# Tuning an antibody Fv against a halobacterial cupin domain-containing protein

The target, a cupin domain-containing protein from Halobacteria: MSPSVVSLDDLDGDPHAAVFPGEEPKTVRLTLDAGESVPAHQHPGRTVVCHVLSGEVEMALGDDEVTVGAGEVARFDGGQDISPTAVEPSVALLVLAERPE

The starting Fv, with VH and VL each numbered sequentially: VH: EVKLVESGGGLVKPGGSLKLSCAASGFTLNDYKLSWVRQSPEKRLEWVAEVDTEIDAVYYPDTVTGRFTISRDNAKNILYLEMSSLRSEDTAMYYCTRSKTRSGRSTAFAYWGQGTLVTVSA VL: DILLTQSPASLSASVGETVTITCRASENIGNGLAWYQQKQGKSPQLLVYNANSLDEGVPSRFSGSGSDTQFSLKINTLQPEDFGTYYCQHYYRHPYTFGGGTKLEIK

Structure prediction before any mutation:
Amino acid sequence: MSPSVVSLDDLDGDPHAAVFPGEEPKTVRLTLDAGESVPAHQHPGRTVVCHVLSGEVEMALGDDEVTVGAGEVARFDGGQDISPTAVEPSVALLVLAERPE
Amino acid sequence: EVKLVESGGGLVKPGGSLKLSCAASGFTLNDYKLSWVRQSPEKRLEWVAEVDTEIDAVYYPDTVTGRFTISRDNAKNILYLEMSSLRSEDTAMYYCTRSKTRSGRSTAFAYWGQGTLVTVSA
Amino acid sequence: DILLTQSPASLSASVGETVTITCRASENIGNGLAWYQQKQGKSPQLLVYNANSLDEGVPSRFSGSGSDTQFSLKINTLQPEDFGTYYCQHYYRHPYTFGGGTKLEIK
């Protein structure tokens, strides 16, 4: 696999944009305006690593909620209901790792 | 030629389960958004599941969340809908659909199968 | 959820007439609206996407218009094969929803 360099600012798509389309590891830029939410969804078979690059995101994760601020990293199961809400304009990088059997 | 063929429908009692299949040909599942859409006996159309293959995300409306699971087998090029805790309101013709364009784009349901009938009756 | 209200629910017309069907969205959906035709005993088929773009192979007598909350499907010079049921549907955000349908019948 040859190295790839992508500028996140150049990606087309909101709230989700694929960073490396069609390739593993699945890498997604999440962009939300203040107060914007993504409807509940799942990433089956994945562990999600979420790095908030700017802003602050409240993550509804099943019955739990966690707040992830700029510079923080969260890790959670993709098989549950996930619904992020931006407290302020936010950008995050998501890596969707395959779970081992 | 793009083709979608649904199967696995039938008669089931309330609380029961069914697994629907959609055999796809003429395209690779992993290049598109894929959905299940149902049509009630009263002819109302309802979207009930989507997989966005670009970001590996699945979405459901509140009417079916927790009871329906969309999945796929890329090697066989088959899309699935697992349905559990079935209710009489789930009685419908179930259609498999594919987006017009690749994942990540604004999309309509461009291709439809012939449908498979699910009847939920005591 | 975004509610789509179609008008009329049913419509009788003769071959050769021009008809217009409307779809109103409960909130601004930009151009994220499609129109489908369903003939008796068949699955729906895409006619128009992005409010005003004809799908491949759709006759030019069909046209879509509108944006934001008000949308129309116009069928010029009705042909015998145009009778059936027409649905609008938005894909602006999840959940996607459909209008209630418009049944177009021969007079």

All structures here were computed, and every statement about binding is a prediction drawn from a modeled interface rather than a measurement.

## Step 1: VH 104 and VL 93

Asparagine in place of VH Gly104, with threonine in place of VL Arg93, was predicted to strengthen binding. Neither original residue had held a steady contact. In CDR-H3, Asn104 now brushed target Asp12, Gly13, Ala17 and Ala18, while in CDR-L3, Thr93 grazed target Pro39. These light contacts may have extended the interface, though neither substitution could be credited alone. The pair was carried forward as the current lead.

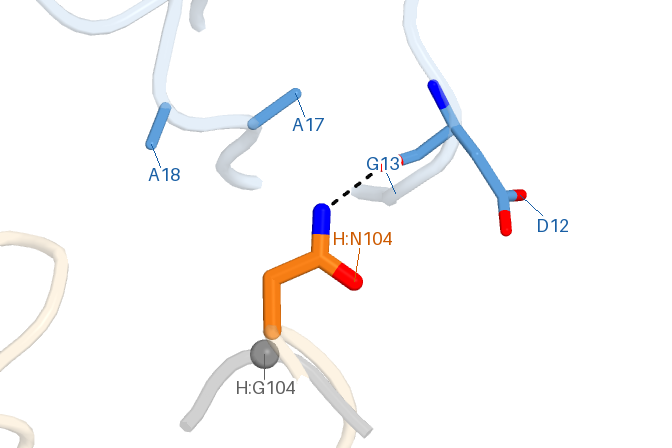
Asparagine in place of VH Gly104 near target Asp12, Gly13, Ala17 and Ala18, with the old residue gray, the new one orange and the target's residues blue. Throughout, dashed lines are the polar contacts of just the one model drawn; a bond that most other predictions lack is treated as absent in the text.

## Step 2: VH 54 and 58

With tryptophan in place of VH Glu54 and leucine in place of VH Val58, both in CDR-H2, predicted affinity fell sharply. Glu54 had only skimmed target Ala18, Pro21, Gly22 and Lys26. Val58 had formed a backbone-to-backbone hydrogen bond with target Gln42 and packed against Gln42 and Pro44. The variant could not be placed reliably on the target, so crowding by the larger side chains was only a possible explanation.

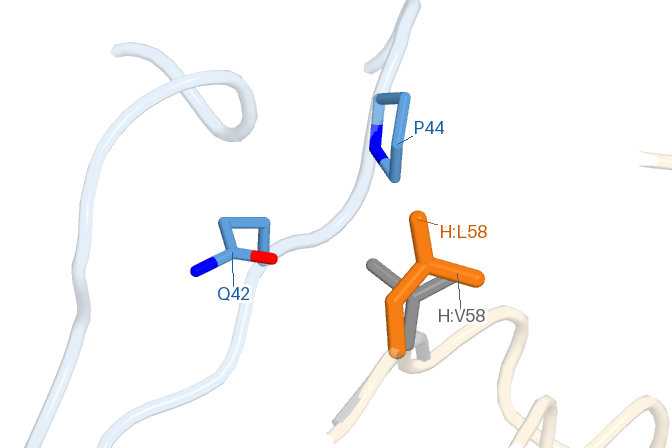
Leucine in place of VH Val58, with target Gln42 and Pro44.

## Step 3: VH 55 and 58

Glutamate in place of VH Ile55 and histidine in place of VH Val58 sent computed binding far down. Ile55 had rested against target His16 and Val28 and made a backbone hydrogen bond to His43. No dependable complex emerged. Both substitutions made a nonpolar packing residue polar, and a charge beside target Val28 would plausibly have been costly to bury.

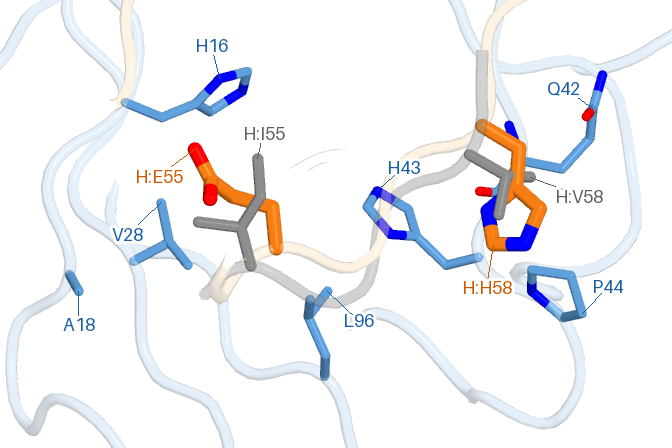
Glutamate in place of VH Ile55 and histidine in place of VH Val58, with target residues including His16, Val28, Gln42 and Pro44.

## Step 4: VH 57 and 104

Predicted affinity was much lower with asparagine in place of VH Ala57 and tyrosine in place of VH Asn104. Ala57 had lain lightly against target His41, Gln42 and His43, and Asn104's contacts had been similarly faint. The variant's position was uncertain, and losing such light contacts did not explain so large a drop.

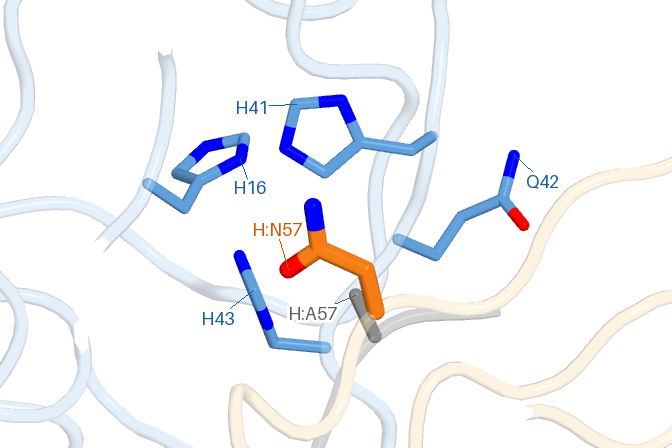
Asparagine in place of VH Ala57, with target His16, His41, Gln42 and His43.

## Step 5: VH 54 and 104

Phenylalanine in place of VH Glu54, together with tyrosine in place of VH Asn104, was predicted to weaken binding. Phe54 merely grazed target Ala18 and Lys26. Tyr104 hydrogen-bonded to the backbone of target Asp12 and packed against Asp12, Gly13, Ala17, Ala18 and Pro21, so added contact did not guarantee a better design. Since Tyr104 could be accommodated here, Asn57 probably contributed to the larger drop in step 4.

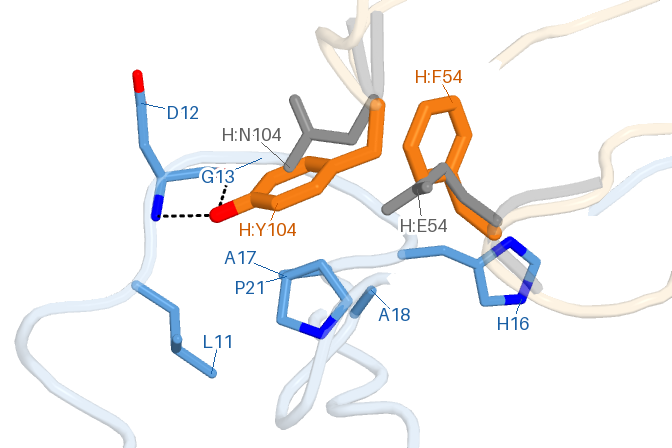
Tyrosine in place of VH Asn104 and phenylalanine in place of VH Glu54, with target residues including Asp12, Gly13, Ala18 and Pro21.

## Step 6: VH 56 and 58

Computed binding went down steeply with tyrosine in place of VH Asp56 and serine in place of VH Val58. Asp56 had formed a salt bridge with target Arg46 and a backbone hydrogen bond to His43. The model found no convincing arrangement for the variant. Tyrosine lacks the charge for that bridge, and serine offers little nonpolar surface to target Pro44, so either could have been responsible.

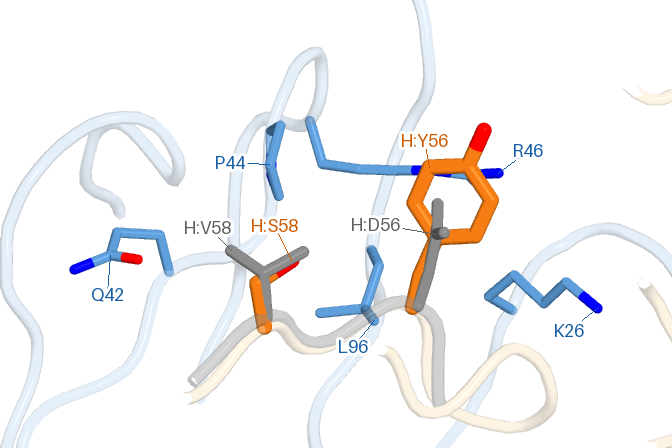
Tyrosine in place of VH Asp56 and serine in place of VH Val58, with target residues including Gln42, Pro44 and Arg46.

## Step 7: VH 55 and 105

With glutamine in place of VH Ile55 and glycine in place of VH Arg105, predicted affinity fell. Gln55 kept the packing against target His16 and Val28 and the backbone bond to His43, and VH Glu54 settled against target Ala18. Gly105, however, made no lasting contact, whereas Arg105 had formed a salt bridge with target Asp12. That loss was the most visible cost, though glutamine's polarity may also have mattered.

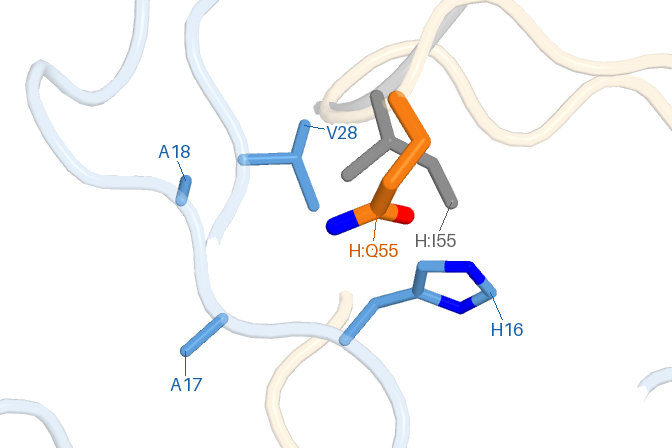
Glutamine in place of VH Ile55, with target His16, Ala17, Ala18 and Val28.

## Step 8: VH 54 and 55

Alanine in place of VH Glu54 and serine in place of VH Ile55 were predicted to weaken binding greatly. No trustworthy complex was obtained. Because Glu54 had made only glancing contacts, the likelier cause was that serine was too small and polar to cover target His16 and Val28 as isoleucine had.

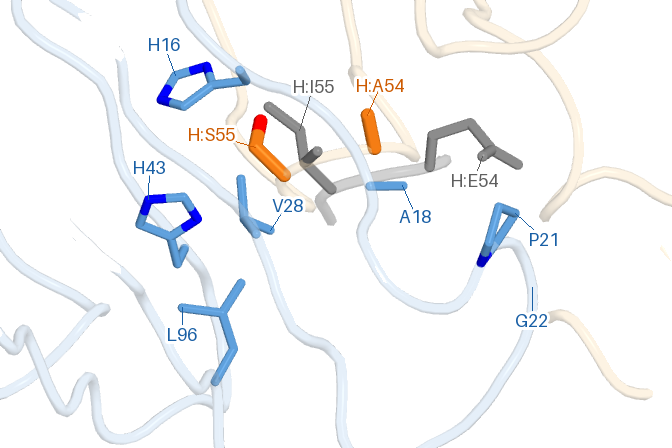
Serine in place of VH Ile55 and alanine in place of VH Glu54, with target residues including His16, Ala18 and Val28.

## Step 9: VH 58 and 105

Predicted affinity dropped far below the current lead's with glutamate in place of VH Val58 and tyrosine in place of VH Arg105. Again the binding geometry was unresolved. The pair put a charge where valine had packed against target Gln42 and Pro44 and removed the positive partner of target Asp12, probably disturbing both sites.

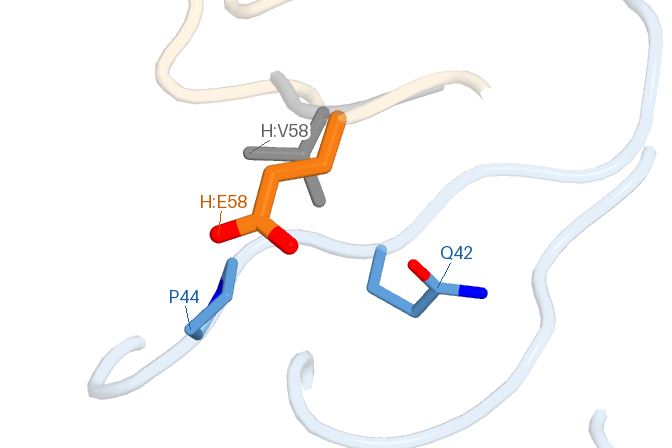
Glutamate in place of VH Val58, with target Gln42 and Pro44.

## Step 10: VH 55 and VL 93

Valine in place of VH Ile55 and serine in place of VL Thr93 brought computed binding down. Val55 still met target His16 and Val28, kept the backbone bond to His43 and added packing against Ala18. Ser93 lost threonine's faint contact with target Pro39. Each side chain was one carbon smaller, which may have loosened the fit, but the contacts gave no clear explanation.

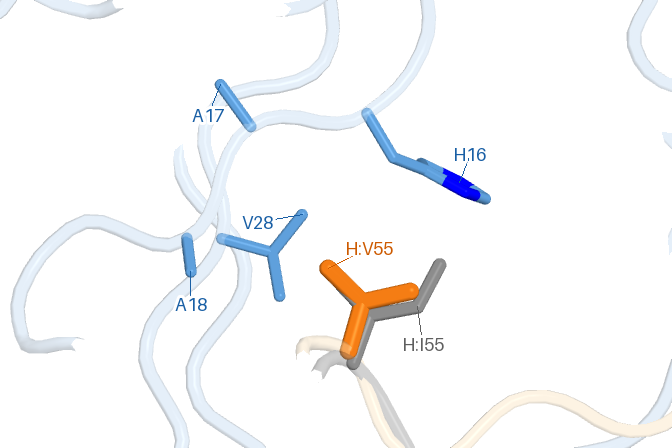
Valine in place of VH Ile55, with target His16, Ala17, Ala18 and Val28.

## Step 11: VH 56 and 57

With glutamate in place of VH Asp56 and arginine in place of VH Ala57, predicted affinity was far lower. Glu56 kept the backbone bond to target His43 and lay against Lys26, but no longer bridged to Arg46. Arg57 hydrogen-bonded to target His16 and packed against His41 and His43, while VH Tyr59 gained packing on target Pro39. These additions did not compensate, suggesting that the bridge depended on side-chain geometry as well as charge.

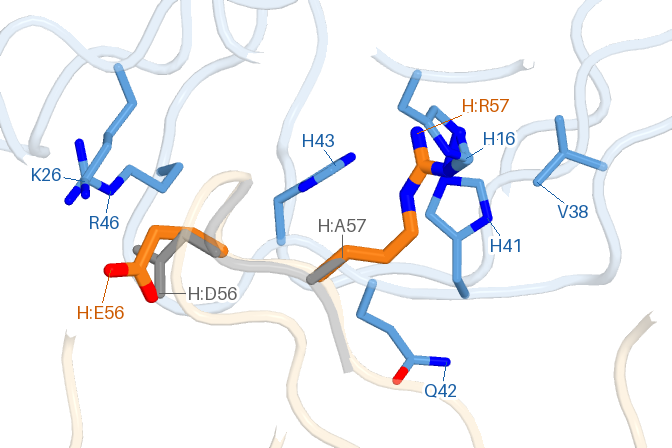
Glutamate in place of VH Asp56 and arginine in place of VH Ala57, with target residues including His16, Lys26, His41, His43 and Arg46.

## Step 12: VH 55 and 56

Valine in place of VH Ile55, this time with serine in place of VH Asp56, was predicted to weaken binding. Val55 made the same contacts as in step 10. Ser56 retained the backbone bond to target His43 but lost the salt bridge to Arg46. The complex could evidently still be modeled without that bridge, and serine's share of the decline remained unclear.

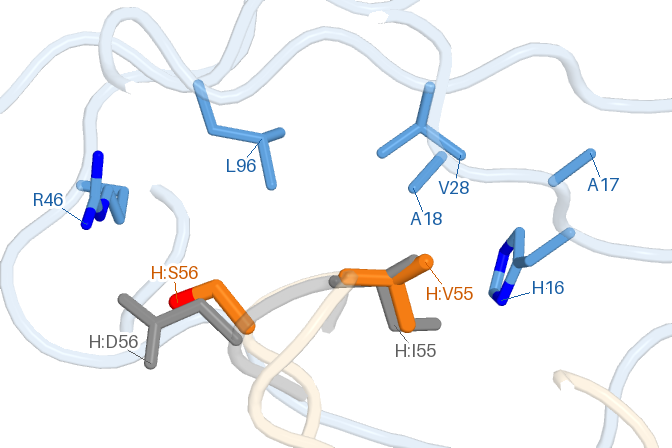
Valine in place of VH Ile55 and serine in place of VH Asp56, with target residues including His16, Val28 and Arg46.

## Step 13: VH 56 and 58

Computed binding went down sharply with asparagine in place of VH Asp56 and leucine in place of VH Val58. No reliable placement was found. Asparagine resembles aspartate in shape but lacks the charge to pair with target Arg46. Leucine at 58 had accompanied the same result in step 2, which hinted at a poor fit against target Gln42 and Pro44.

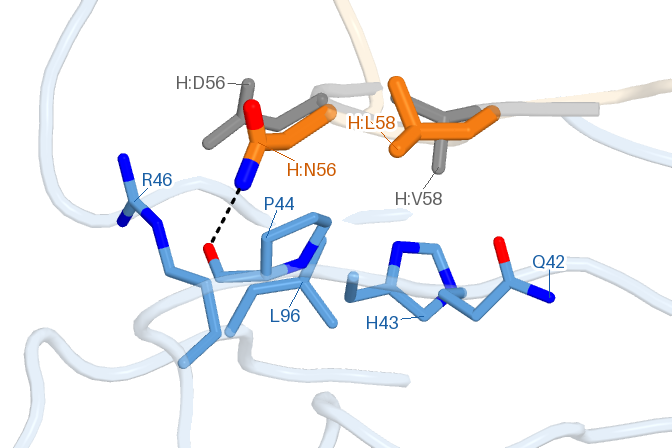
Asparagine in place of VH Asp56 and leucine in place of VH Val58, with target residues including Gln42, Pro44 and Arg46.

## Step 14: VH 58 and 100

Isoleucine in place of VH Val58 and leucine in place of VH Lys100 gave lower predicted affinity. Ile58 preserved the backbone pairing with target Gln42 and the packing on Pro44, but stopped packing against Gln42. Isoleucine shares valine's branching next to the backbone, which may explain why that pairing survived. Neither residue at 100 held a steady target contact, though an indirect effect on CDR-H3 was possible.

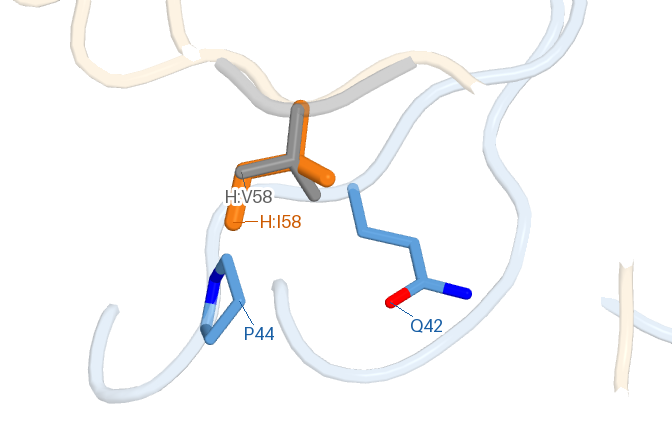
Isoleucine in place of VH Val58, with target Gln42 and Pro44.

## Step 15: VH 54 and VL 94

With aspartate in place of VH Glu54 and proline in place of VL His94, predicted affinity rose. Asp54 packed against target Ala18, which glutamate had only skimmed. Pro94 lay against target Pro39, as histidine had. The shorter acid may have seated better, and proline may have stiffened CDR-L3, but their effects were not separated. This design became the current lead.

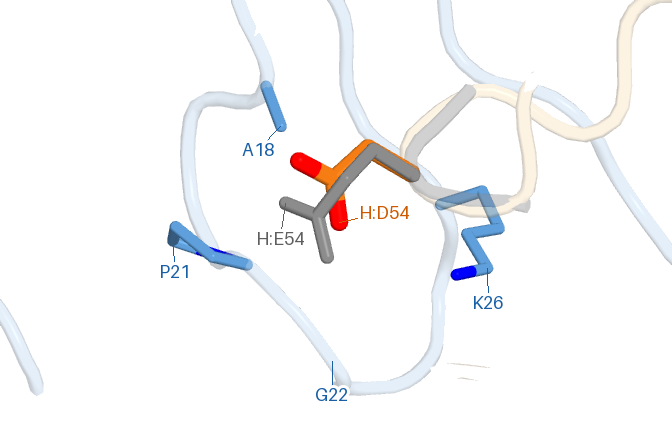
Aspartate in place of VH Glu54, with target Ala18, Pro21, Gly22 and Lys26.

## Step 16: VH 56 and 59

Isoleucine in place of VH Asp56 and serine in place of VH Tyr59 were predicted to weaken binding severely. In the current lead, Asp56 had bridged to target Arg46 despite lying near the like-charged Glu24. Ile56 kept the backbone bond to target His43 but traded the bridge for packing against Lys26, Arg46 and Leu96. Ser59 only grazed target Ala40 and His41, whereas tyrosine had packed against His41. VH Thr53 also lost its backbone hydrogen bond to target Lys26, and VH Arg105 its bridge to target Asp12, suggesting a wider shift in the interface.

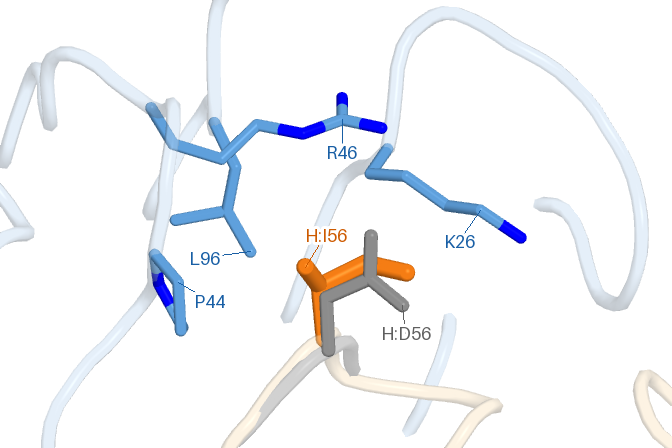
Isoleucine in place of VH Asp56, with target Lys26, Pro44, Arg46 and Leu96.

## The final design

The best design came from step 15 and carried VH Asp54, VH Asn104, VL Thr93 and VL Pro94. Its predicted affinity was far higher than that of the starting Fv, and its interface was modeled with confidence. In that model, Asn104 hydrogen-bonded to the backbone of target Asp12.

Its sequences: VH: EVKLVESGGGLVKPGGSLKLSCAASGFTLNDYKLSWVRQSPEKRLEWVAEVDTDIDAVYYPDTVTGRFTISRDNAKNILYLEMSSLRSEDTAMYYCTRSKTRSNRSTAFAYWGQGTLVTVSA VL: DILLTQSPASLSASVGETVTITCRASENIGNGLAWYQQKQGKSPQLLVYNANSLDEGVPSRFSGSGSDTQFSLKINTLQPEDFGTYYCQHYYTPPYTFGGGTKLEIK

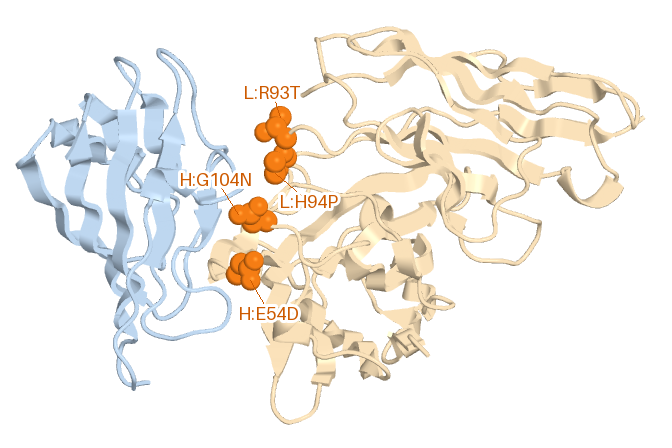
The whole final complex, with the target pale blue, the binder pale orange and the side chains that differ from the start as orange spheres.

## What this target wants

The predictions favored an interface centered on CDR-H2, with backbone hydrogen bonds from VH 53, 55, 56 and 58 to target Lys26, His43 and Gln42. They favored branched nonpolar side chains in VH, with Ile55 against target His16 and Val28, and Val58 against target Gln42 and Pro44. The preferred charge pairs were VH Asp56 with target Arg46 and VH Arg105 with target Asp12, and the ring of VH Tyr59 covered target His41. Ala57 remained small.

Predicted gains came at the margins, from compact side chains: VH Asp54 by target Ala18, VH Asn104 by target Asp12, and VL Thr93 and Pro94 near target Pro39.

The predictions argued against aromatics at VH 54 or 104, larger residues at VH 57, the loss of either salt bridge, and even conservative changes at VH 55, 56 and 58. Because substitutions always came in pairs, these position-by-position preferences remain inferences.